A largely helical surface that mixes acidic and basic side chains with histidines and small polar residues poses a hard chemical problem: a binder must displace water from these groups and give them suitable partners in return. Here that surface belongs to a DUF1508 domain-containing protein from Streptomyces, and the binder is an antibody Fv. All structures and binding effects below come from computation and would have to be confirmed by experiment.

Target sequence: MTVTKDVDGADGGERPDTSGARCRIDVDADGAYSWRVVAQNGRVVAVSARPYGEYGHCRSAFETLCRDHAELAGAVQHTAGGNGWMWLLRDAAGGVVAVSARPYERHSTCRAAWQRFRALLTDMVEVTGSCP

Starting antibody: VH: DVQLQESGPSLVKPSQTLSLTCSVTGDSITNRSWSWIRKFPGNRLEYMGYVGYSGKSFYNPSLKSRISITRDTSKNQYYLDLNSVTTEDTATYYCANMSFNYWGQGTLVTVSA VL: DIVLTQSPATLSVTPGNSVSLSCRASQSIYNQLHWYQQKSHESPRLLIKYATQRMSGIPSRFSGSGSGTDFTLSINSVETEDFGMYFCQQVSLKGATFGGGTKLEIK

Backbone model:
Amino acid sequence: MTVTKDVDGADGGERPDTSGARCRIDVDADGAYSWRVVAQNGRVVAVSARPYGEYGHCRSAFETLCRDHAELAGAVQHTAGGNGWMWLLRDAAGGVVAVSARPYERHSTCRAAWQRFRALLTDMVEVTGSCP
Amino acid sequence: DVQLQESGPSLVKPSQTLSLTCSVTGDSITNRSWSWIRKFPGNRLEYMGYVGYSGKSFYNPSLKSRISITRDTSKNQYYLDLNSVTTEDTATYYCANMSFNYWGQGTLVTVSA
Amino acid sequence: DIVLTQSPATLSVTPGNSVSLSCRASQSIYNQLHWYQQKSHESPRLLIKYATQRMSGIPSRFSGSGSGTDFTLSINSVETEDFGMYFCQQVSLKGATFGGGTKLEIK
């Protein structure tokens, strides 16, 4: 049974265009939690790079991303199939913490998507005081 | 590299407003969120609040309406204003980024008559 | 509200020996804990982020472990420059909470 919880409870309309995004945490049938960022139009733009064993651990990982994204190393690289581009974020230890939810046809579009994602994280940090 | 430096008065009288400046070099202050922390005599550290990427500010509830944290992006500075100080506000004040990997040197502010 | 309890309050050690410093949280904080060194008249120096991630430039003799409620900072083969205060810090999007500190001093 998959359980979905919103990470940012304050996303209810106080941030019109750029603040419509929110984090959702889902659990799969094996009990593995993951987060994803969903834009206002319902499109998933980013996902956690790894699963977590508890809801609270997954939420803490997302909060770490929101707190630290300015300090993380971003990269744009080819997909495994070579037909497109994906962005990823690495922490200081070199571990991948977040990735784009979908491939992009052009490097420039993927880089722009990464920049938009950081702007979304900035917005979510500034309203997340109502989330936990 | 990012560097932070606190400046302001070292002595403030009770009931006055304590006003401090943090000057940031090595990056634009719009690229991060920026915090104020203080250390009381006796080695107790207290997080005071931060100014976020958009310029909105968030405060420790214990400081309630006494605190204001603002920024000036043209000067690449952010500020602490703490109103109605008492001797219990005597502390070393630090500026730091939200990730806490950059800190200023700290400035001692004494509140006394 | 989260309370961080550091122990011992003071730890005396002869240079060359190894020590462990404890930080306990009043409820689970997962890995959301940082460790700092602070010497007299200096700003805090971030040693370890998120319980285990040693910061660039921090000697490998420093290591962090633990998760949930119990956290340890280990210093193998203490050097004379290591003496000073050590603080743990819980971080959140609402700010931070600090422990009361452990003083590491020469025996």
């Amino acid at each position: 049974m998959t359980v979905t919880k919103d990470v940012d409870g304050a996303d209810g309309g106080e941030r019109p265009d750029t603040s419509g995004a929110r984090c959702r945490i889902d659990v799969d049938a094996d009990g593995a939690y993951s987060w994803r960022v969903v834009a206002q139009n319902g499109r998933v733009v980013a996902v956690s790079a790894r699963p977590y064993g508890e809801y609270g651990h997954c939420r803490s990982a997302f909060e770490t991303l929101c707190r630290d994204h300015a300090e993380l190393a971003g990269a744009v690289q080819h997909t495994a199939g070579g037909n497109g581009w994906m962005w990823l974020l690495r922490d200081a230890a070199g571990g991948v913490v977040a990735v784009s939810a979908r491939p992009y046809e052009r490097h420039s579009t993927c880089r722009a998507a990464w920049q938009r994602f950081r702007a979304l994280l900035t917005d979510m940090v500034e309203v997340t005081g109502s989330c936990p | 590299d990012v560097q932070l430096q606190e400046s302001g008065p070292s002595l403030v009288k009770p009931s006055q407003t304590l006003s401090l400046t943090c000057s940031v070099t090595g990056d634009s202050i719009t690229n991060r969120s920026w915090s104020w922390i203080r250390k009381f005599p006796g080695n107790r550290l207290e997080y005071m609040g931060y100014v976020g990427y958009s310029g909105k500010s968030f405060y420790n509830p214990s400081l309630k309406s006494r605190i204001s944290i603002t920024r000036d992006t043209s000067k690449n500075q952010y500020y602490l204003d703490l109103n109605s100080v008492t001797t219990e506000d005597t502390a070393t004040y630090y500026c730091a980024n939200m990730s806490f990997n950059y800190w200023g040197q700290g400035t001692l502010v004494t509140v006394s008559a | 509200d989260i309370v961080l309890t550091q122990s011992p309050a003071t730890l005396s050690v002869t240079p060359g020996n190894s020590v462990s410093l404890s930080c306990r949280a009043s409820q689970s904080i997962y890995n959301q804990l940082h460790w700092y060194q602070q010497k007299s008249h200096e700003s805090p120096r971030l040693l370890i982020k998120y319980a285990t991630q040693r910061m660039s430039g921090i000697p490998s003799r420093f290591s962090g472990s633990g998760s949930g409620t119990d956290f340890t900072l280990s210093i193998n083969s203490v050097e004379t420059e290591d003496f000073g205060m050590y603080f743990c810090q819980q971080v959140s999007l609402k700010g931070a909470t600090f422990g009361g500190g452990t003083k590491l001093e020469i025996k």

Antibody residues are marked HC (heavy chain) or LC (light chain), and unmarked residues are the target's. Numbering runs sequentially along each chain. Each mutant is made from the current lead, initially the starting antibody, and compared with it.

What follows from HC S54T + HC Y102K + LC L93M? HC S54 in CDR-H2 hydrogen-bonds to E126, HC Y102 in CDR-H3 grazes E71, and LC L93 in CDR-L3 rests against E63, R67 and T128.

Prediction: The mutant is far inferior by the score, and no reliable binding arrangement emerges. The three replacements arrive together, so none can be singled out.

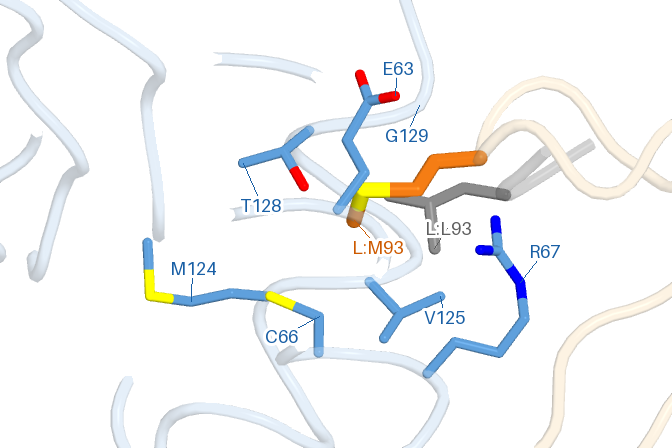
LC L93M near target E63, R67 and T128, with the old side chain gray, the new one orange and target residues blue. These views use one predicted model apiece and draw its polar contacts as dashes; the text follows the consensus of the predictions, so the two can differ.

HC R32, in CDR-H1, lies against A70 and forms a salt bridge with E71. How does HC R32K compare?

Prediction: It is inferior by the score. The lysine keeps no stable target contact, while HC S99 trades its hydrogen bond to the R67 backbone for one to E71. Positive charge alone seems insufficient, perhaps because arginine's longer reach and broad guanidinium group are needed.

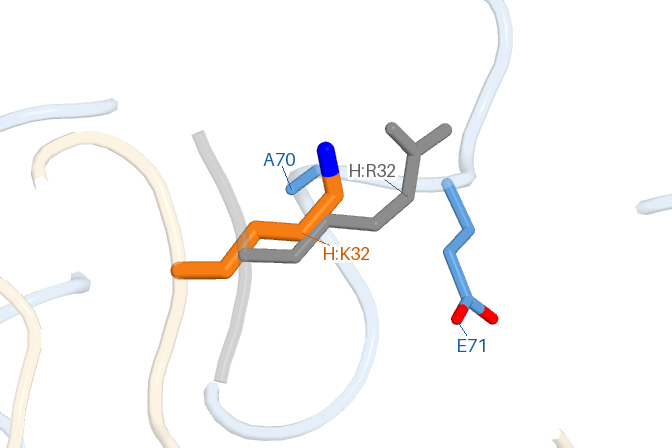
HC R32K beside target A70 and E71.

LC Y50, in CDR-L2, covers T64 and D68 and hydrogen-bonds to R67 and D68. What does LC Y50D do?

Prediction: By the score it is far inferior, with no dependable placement on the target. Aspartate removes the ring and its hydroxyl and brings negative charge toward D68, any of which could hurt.

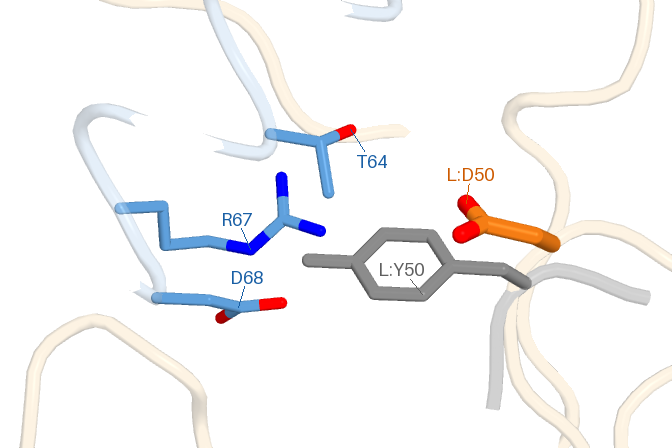
LC Y50D with target T64, R67 and D68.

What happens with HC G52Q, at a CDR-H2 glycine that only brushes E126?

Prediction: This mutant is far inferior by the score, and its binding mode is unresolved. So faint a contact does not explain the loss. The loop may need glycine's small size or backbone freedom.

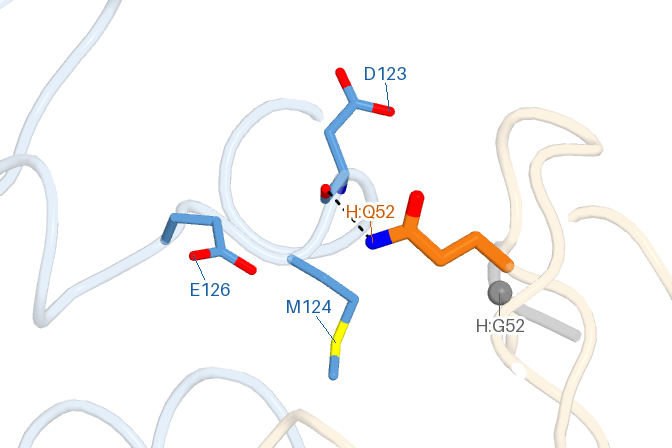
HC G52Q near target D123, M124 and E126.

How does LC L93F fare, putting an aromatic ring where leucine meets E63, R67 and T128?

Prediction: It proves far inferior by the score and yields no trustworthy complex. A bulky, rigid ring may fit poorly among these polar neighbors.

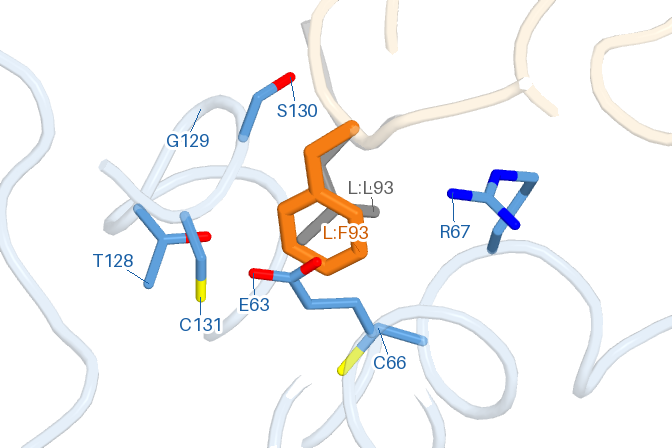
LC L93F among target E63, C66, R67 and T128.

HC F58 in CDR-H2 skims E126, LC M55 in CDR-L2 has no consistent target contact, and LC S92 in CDR-L3 skims R67. What comes of HC F58N + LC M55A + LC S92L?

Prediction: The combination is far inferior by the score, without a convincing docked structure. These marginal contacts offer little explanation, though the residues might support the antibody's own loops.

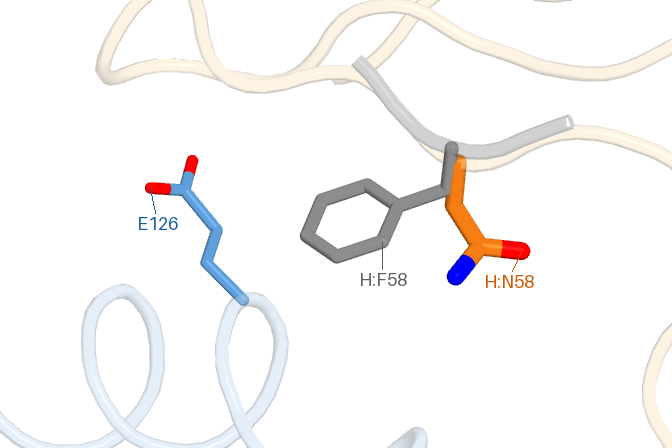
HC F58N near target E126, with the mutant laid onto the earlier design's pose.

LC Y50F keeps the ring that lies on T64 and D68 but removes the hydroxyl from a residue that hydrogen-bonds to R67 and D68. What is the effect?

Prediction: The result is far inferior by the score, and the model cannot place the antibody reliably. Since phenylalanine and aspartate both fare badly, this position probably needs a hydroxyl held in place by the ring.

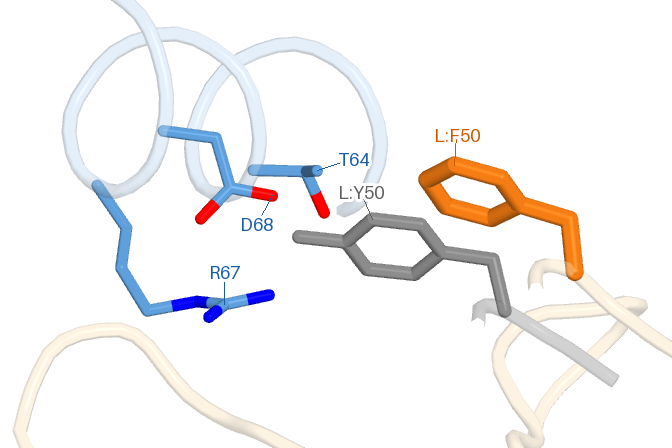
LC Y50F facing target T64, R67 and D68.

HC Y53, in CDR-H2, lies against H69 and T122, hydrogen-bonds to H69, and bonds to E126 through its backbone. Where does HC Y53W stand?

Prediction: Tryptophan is inferior by the score. It still rests on H69 and T122, but both hydrogen bonds disappear. The larger ring apparently does not make up for the lost polar contacts.

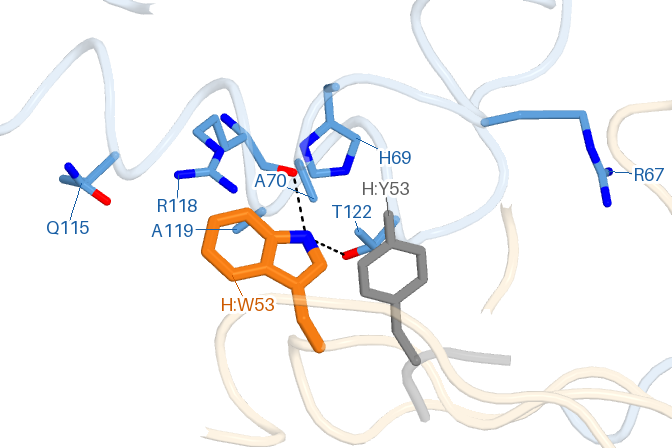
HC Y53W near target H69, R118 and T122.

In CDR-H3, HC M98 leans on R67 and HC N101 grazes E71, while LC L93 contacts E63, R67 and T128. What does HC M98L + HC N101Q + LC L93M give?

Prediction: It gives a mutant far inferior by the score, with an uncertain binding position. LC L93M has now appeared in two unfavorable combinations, but never alone, so its own effect is unknown.

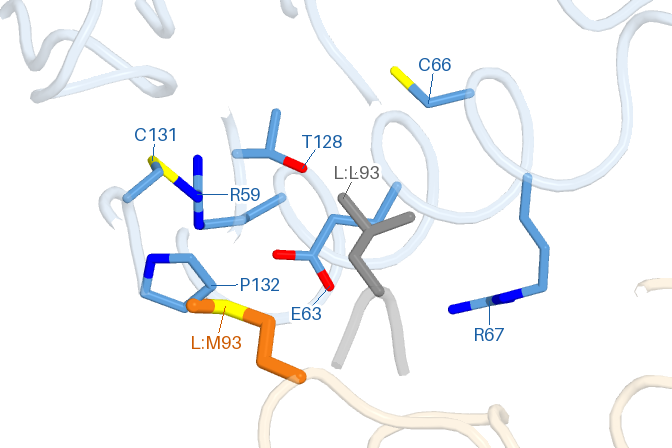
LC L93M near target E63, R67 and T128, with the mutant overlaid on the earlier design's pose.

HC Y50 in CDR-H2, HC G52 and HC Y102 make only glancing contact with V125, E126 and E71, respectively. How does HC Y50F + HC G52L + HC Y102V perform?

Prediction: By the score, this set is far inferior, and no credible complex forms in the model. Losing the glycine may contribute, as HC G52Q suggests, but the other replacements could matter too.

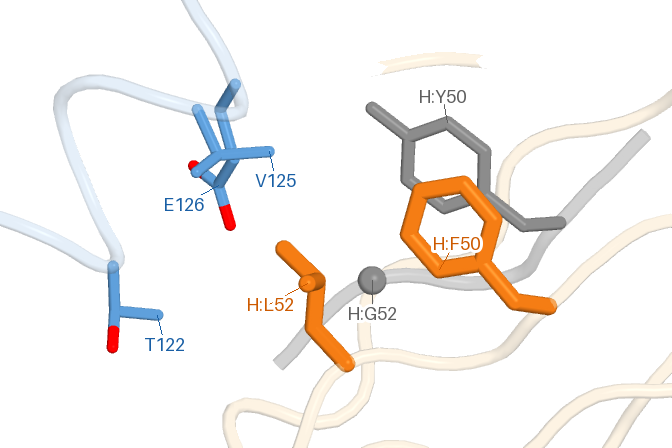
HC G52L and HC Y50F near target T122, V125 and E126.

What about HC Y50G + LC Y30E + LC Y50E? HC Y50 brushes V125, LC Y30 in CDR-L1 covers G56, H57 and S60, and LC Y50 engages T64, R67 and D68.

Prediction: The mutant is far inferior by the score and has no well-defined placement. Three rings vanish and two negative charges arrive. The earlier results at LC Y50 make that replacement a likely contributor.

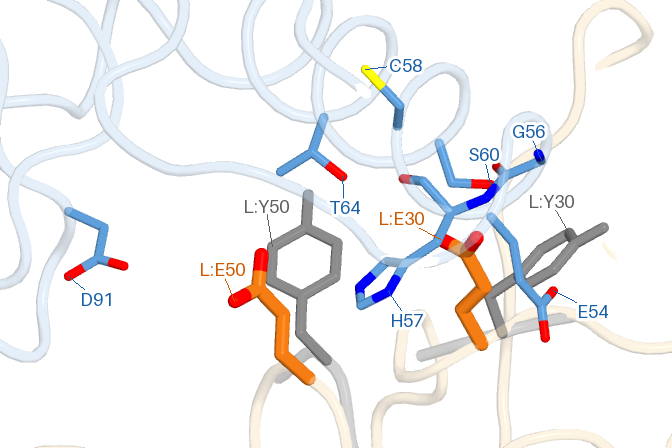
LC Y50E and LC Y30E near target G56, H57, S60 and T64, with the mutant laid onto the earlier design's pose.

LC L93Q puts a polar amide where leucine sits against E63, R67 and T128. What is the outcome?

Prediction: It is superior by the score and becomes the current lead. The antibody shifts on the target, and LC Q93 gives up leucine's packing while its backbone hydrogen-bonds to R67. HC N31 gains a backbone hydrogen bond to R118, HC R32 packs against E71, and HC Y53 against R118. A flexible polar side chain may suit these charged surroundings better than leucine or phenylalanine, although the benefit could come largely from the repositioning.

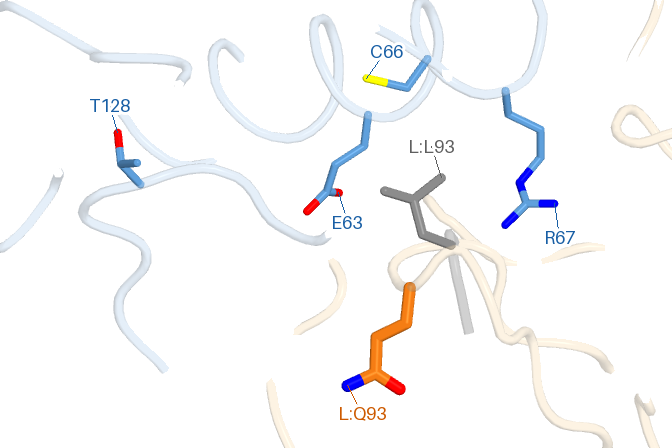
LC L93Q with target E63, C66, R67 and T128.

In the current lead, HC R32 contacts A70 and salt-bridges E71, HC S33 in CDR-H1 grazes T122, and HC Y50 hydrogen-bonds to the T122 backbone. What follows from HC R32K + HC S33N + HC Y50R?

Prediction: This mutant is far inferior by the score, with no reliable docking. HC R32K was already unfavorable alone, and the two accompanying replacements may add crowding near T122.

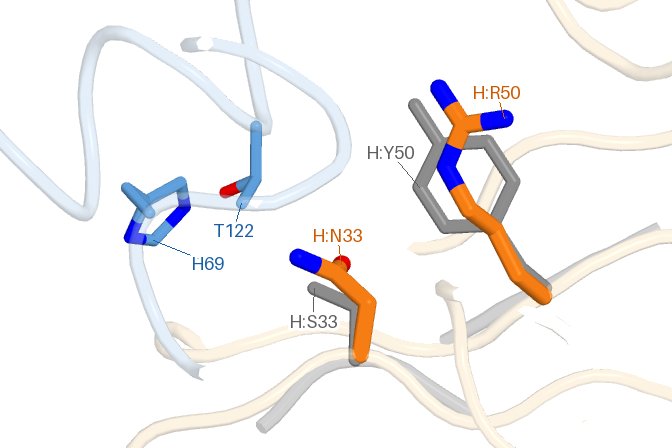
HC Y50R and HC S33N near target H69 and T122, with the mutant overlaid on the earlier design's pose.

HC G52 now brushes T122, LC N31 in CDR-L1 brushes S60, and LC V91 in CDR-L3 rests on R67 and bonds to it through its backbone. How does HC G52D + LC N31G + LC V91N compare?

Prediction: Its binding mode is unresolved, and by the score it is far inferior. Another loss of HC G52 and weaker packing on R67 are both plausible causes, which this mutant cannot separate.

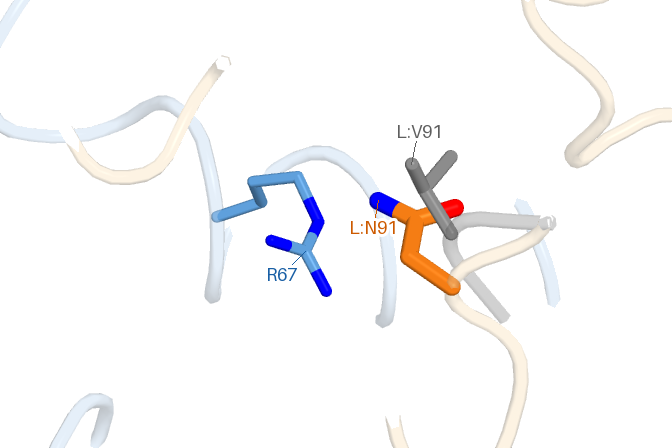
LC V91N beside target R67, with the mutant laid onto the earlier design's pose.

HC S33 grazes T122, HC Y53 now lies against R118, A119 and T122, and HC M98 packs on R67 and bonds to it through its backbone. What does HC S33G + HC Y53E + HC M98F do?

Prediction: The trio is superior by the score and is carried forward as the current lead. The antibody shifts again. HC E53 salt-bridges R118, hydrogen-bonds to H69 and makes a backbone bond to T122. HC F98 keeps the R67 contacts and also reaches T122, while HC G33 has no lasting target contact. HC Y50 gains packing on T122 and HC F58 on M124, whereas HC R32 loses its packing on E71 and HC S99 its bond to D68. Charge pairing and broader packing plausibly explain the gain, but no single replacement can take the credit.

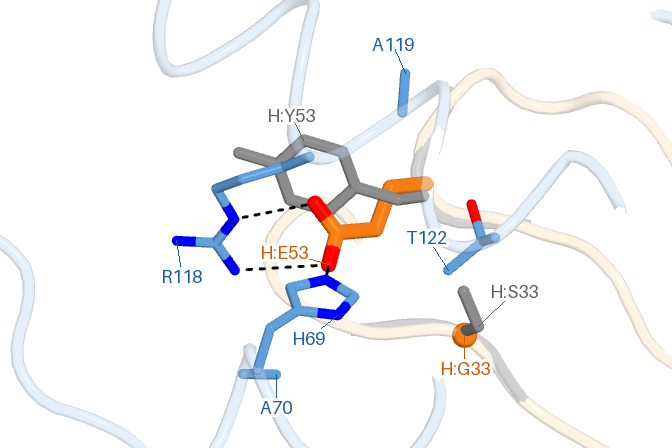
HC Y53E and HC S33G near target H69, R118 and T122, with the old binder laid onto the new pose.

What comes of HC R32K + HC Y50L + LC Y50R? HC R32 contacts A70 and salt-bridges E71, HC Y50 packs on T122 and bonds to its backbone, and LC Y50 covers T64 and D68 and bonds to D68.

Prediction: The mutant is far inferior by the score and lacks a dependable complex. Although arginine could in principle pair with D68, three established sets of contacts are disturbed at once, probably more than any new pairing could offset.

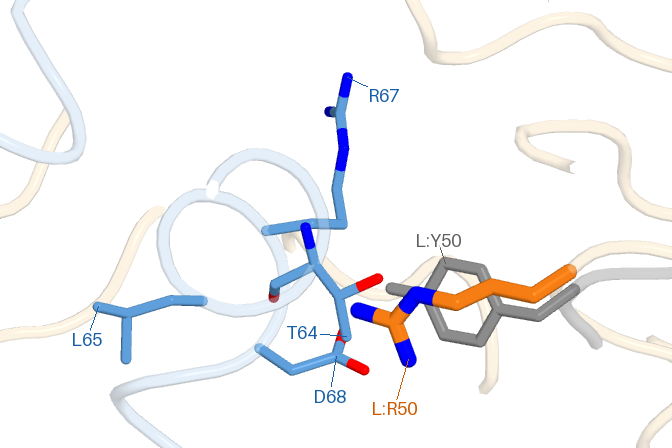
LC Y50R near target T64, R67 and D68, with the mutant overlaid on the earlier design's pose.

The best design overall carries HC S33G + HC Y53E + HC M98F + LC L93Q. It is far superior to the starting antibody by the score, and its interface is modelled with confidence.

Its sequence: VH: DVQLQESGPSLVKPSQTLSLTCSVTGDSITNRGWSWIRKFPGNRLEYMGYVGESGKSFYNPSLKSRISITRDTSKNQYYLDLNSVTTEDTATYYCANFSFNYWGQGTLVTVSA VL: DIVLTQSPATLSVTPGNSVSLSCRASQSIYNQLHWYQQKSHESPRLLIKYATQRMSGIPSRFSGSGSGTDFTLSINSVETEDFGMYFCQQVSQKGATFGGGTKLEIK

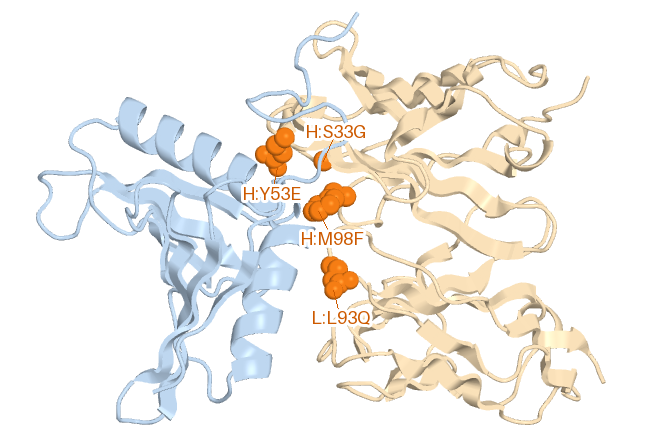
The whole final complex, with the target pale blue, the binder pale orange and side chains that differ from the start as orange spheres.

For this target, the predictions favor specific polar partners supported by aromatic packing. The acidic D68 and E71 are met by LC K49 and HC R32, with HC N97 and HC S99 also bonding to E71. LC Y50 appears to need both ring and hydroxyl at T64 and D68. R67 takes packing from HC F98 and HC F100 and backbone hydrogen bonds from HC F98 and LC Q93, where polar glutamine is preferred to leucine. Glutamate at HC 53 complements R118 and H69, though it was tested only alongside HC G33 and HC F98. Aromatic residues cover the flanks: LC Y30 on G56, H57 and S60, HC Y50 on T122, and HC F58 on D123 and M124.

The predictions argue against replacing LC Y50, swapping HC R32 for lysine, adding a side chain at HC G52, or putting a larger ring at HC 53 or LC 93. As HC G52 shows, a residue that hardly touches the target may still be hard to replace.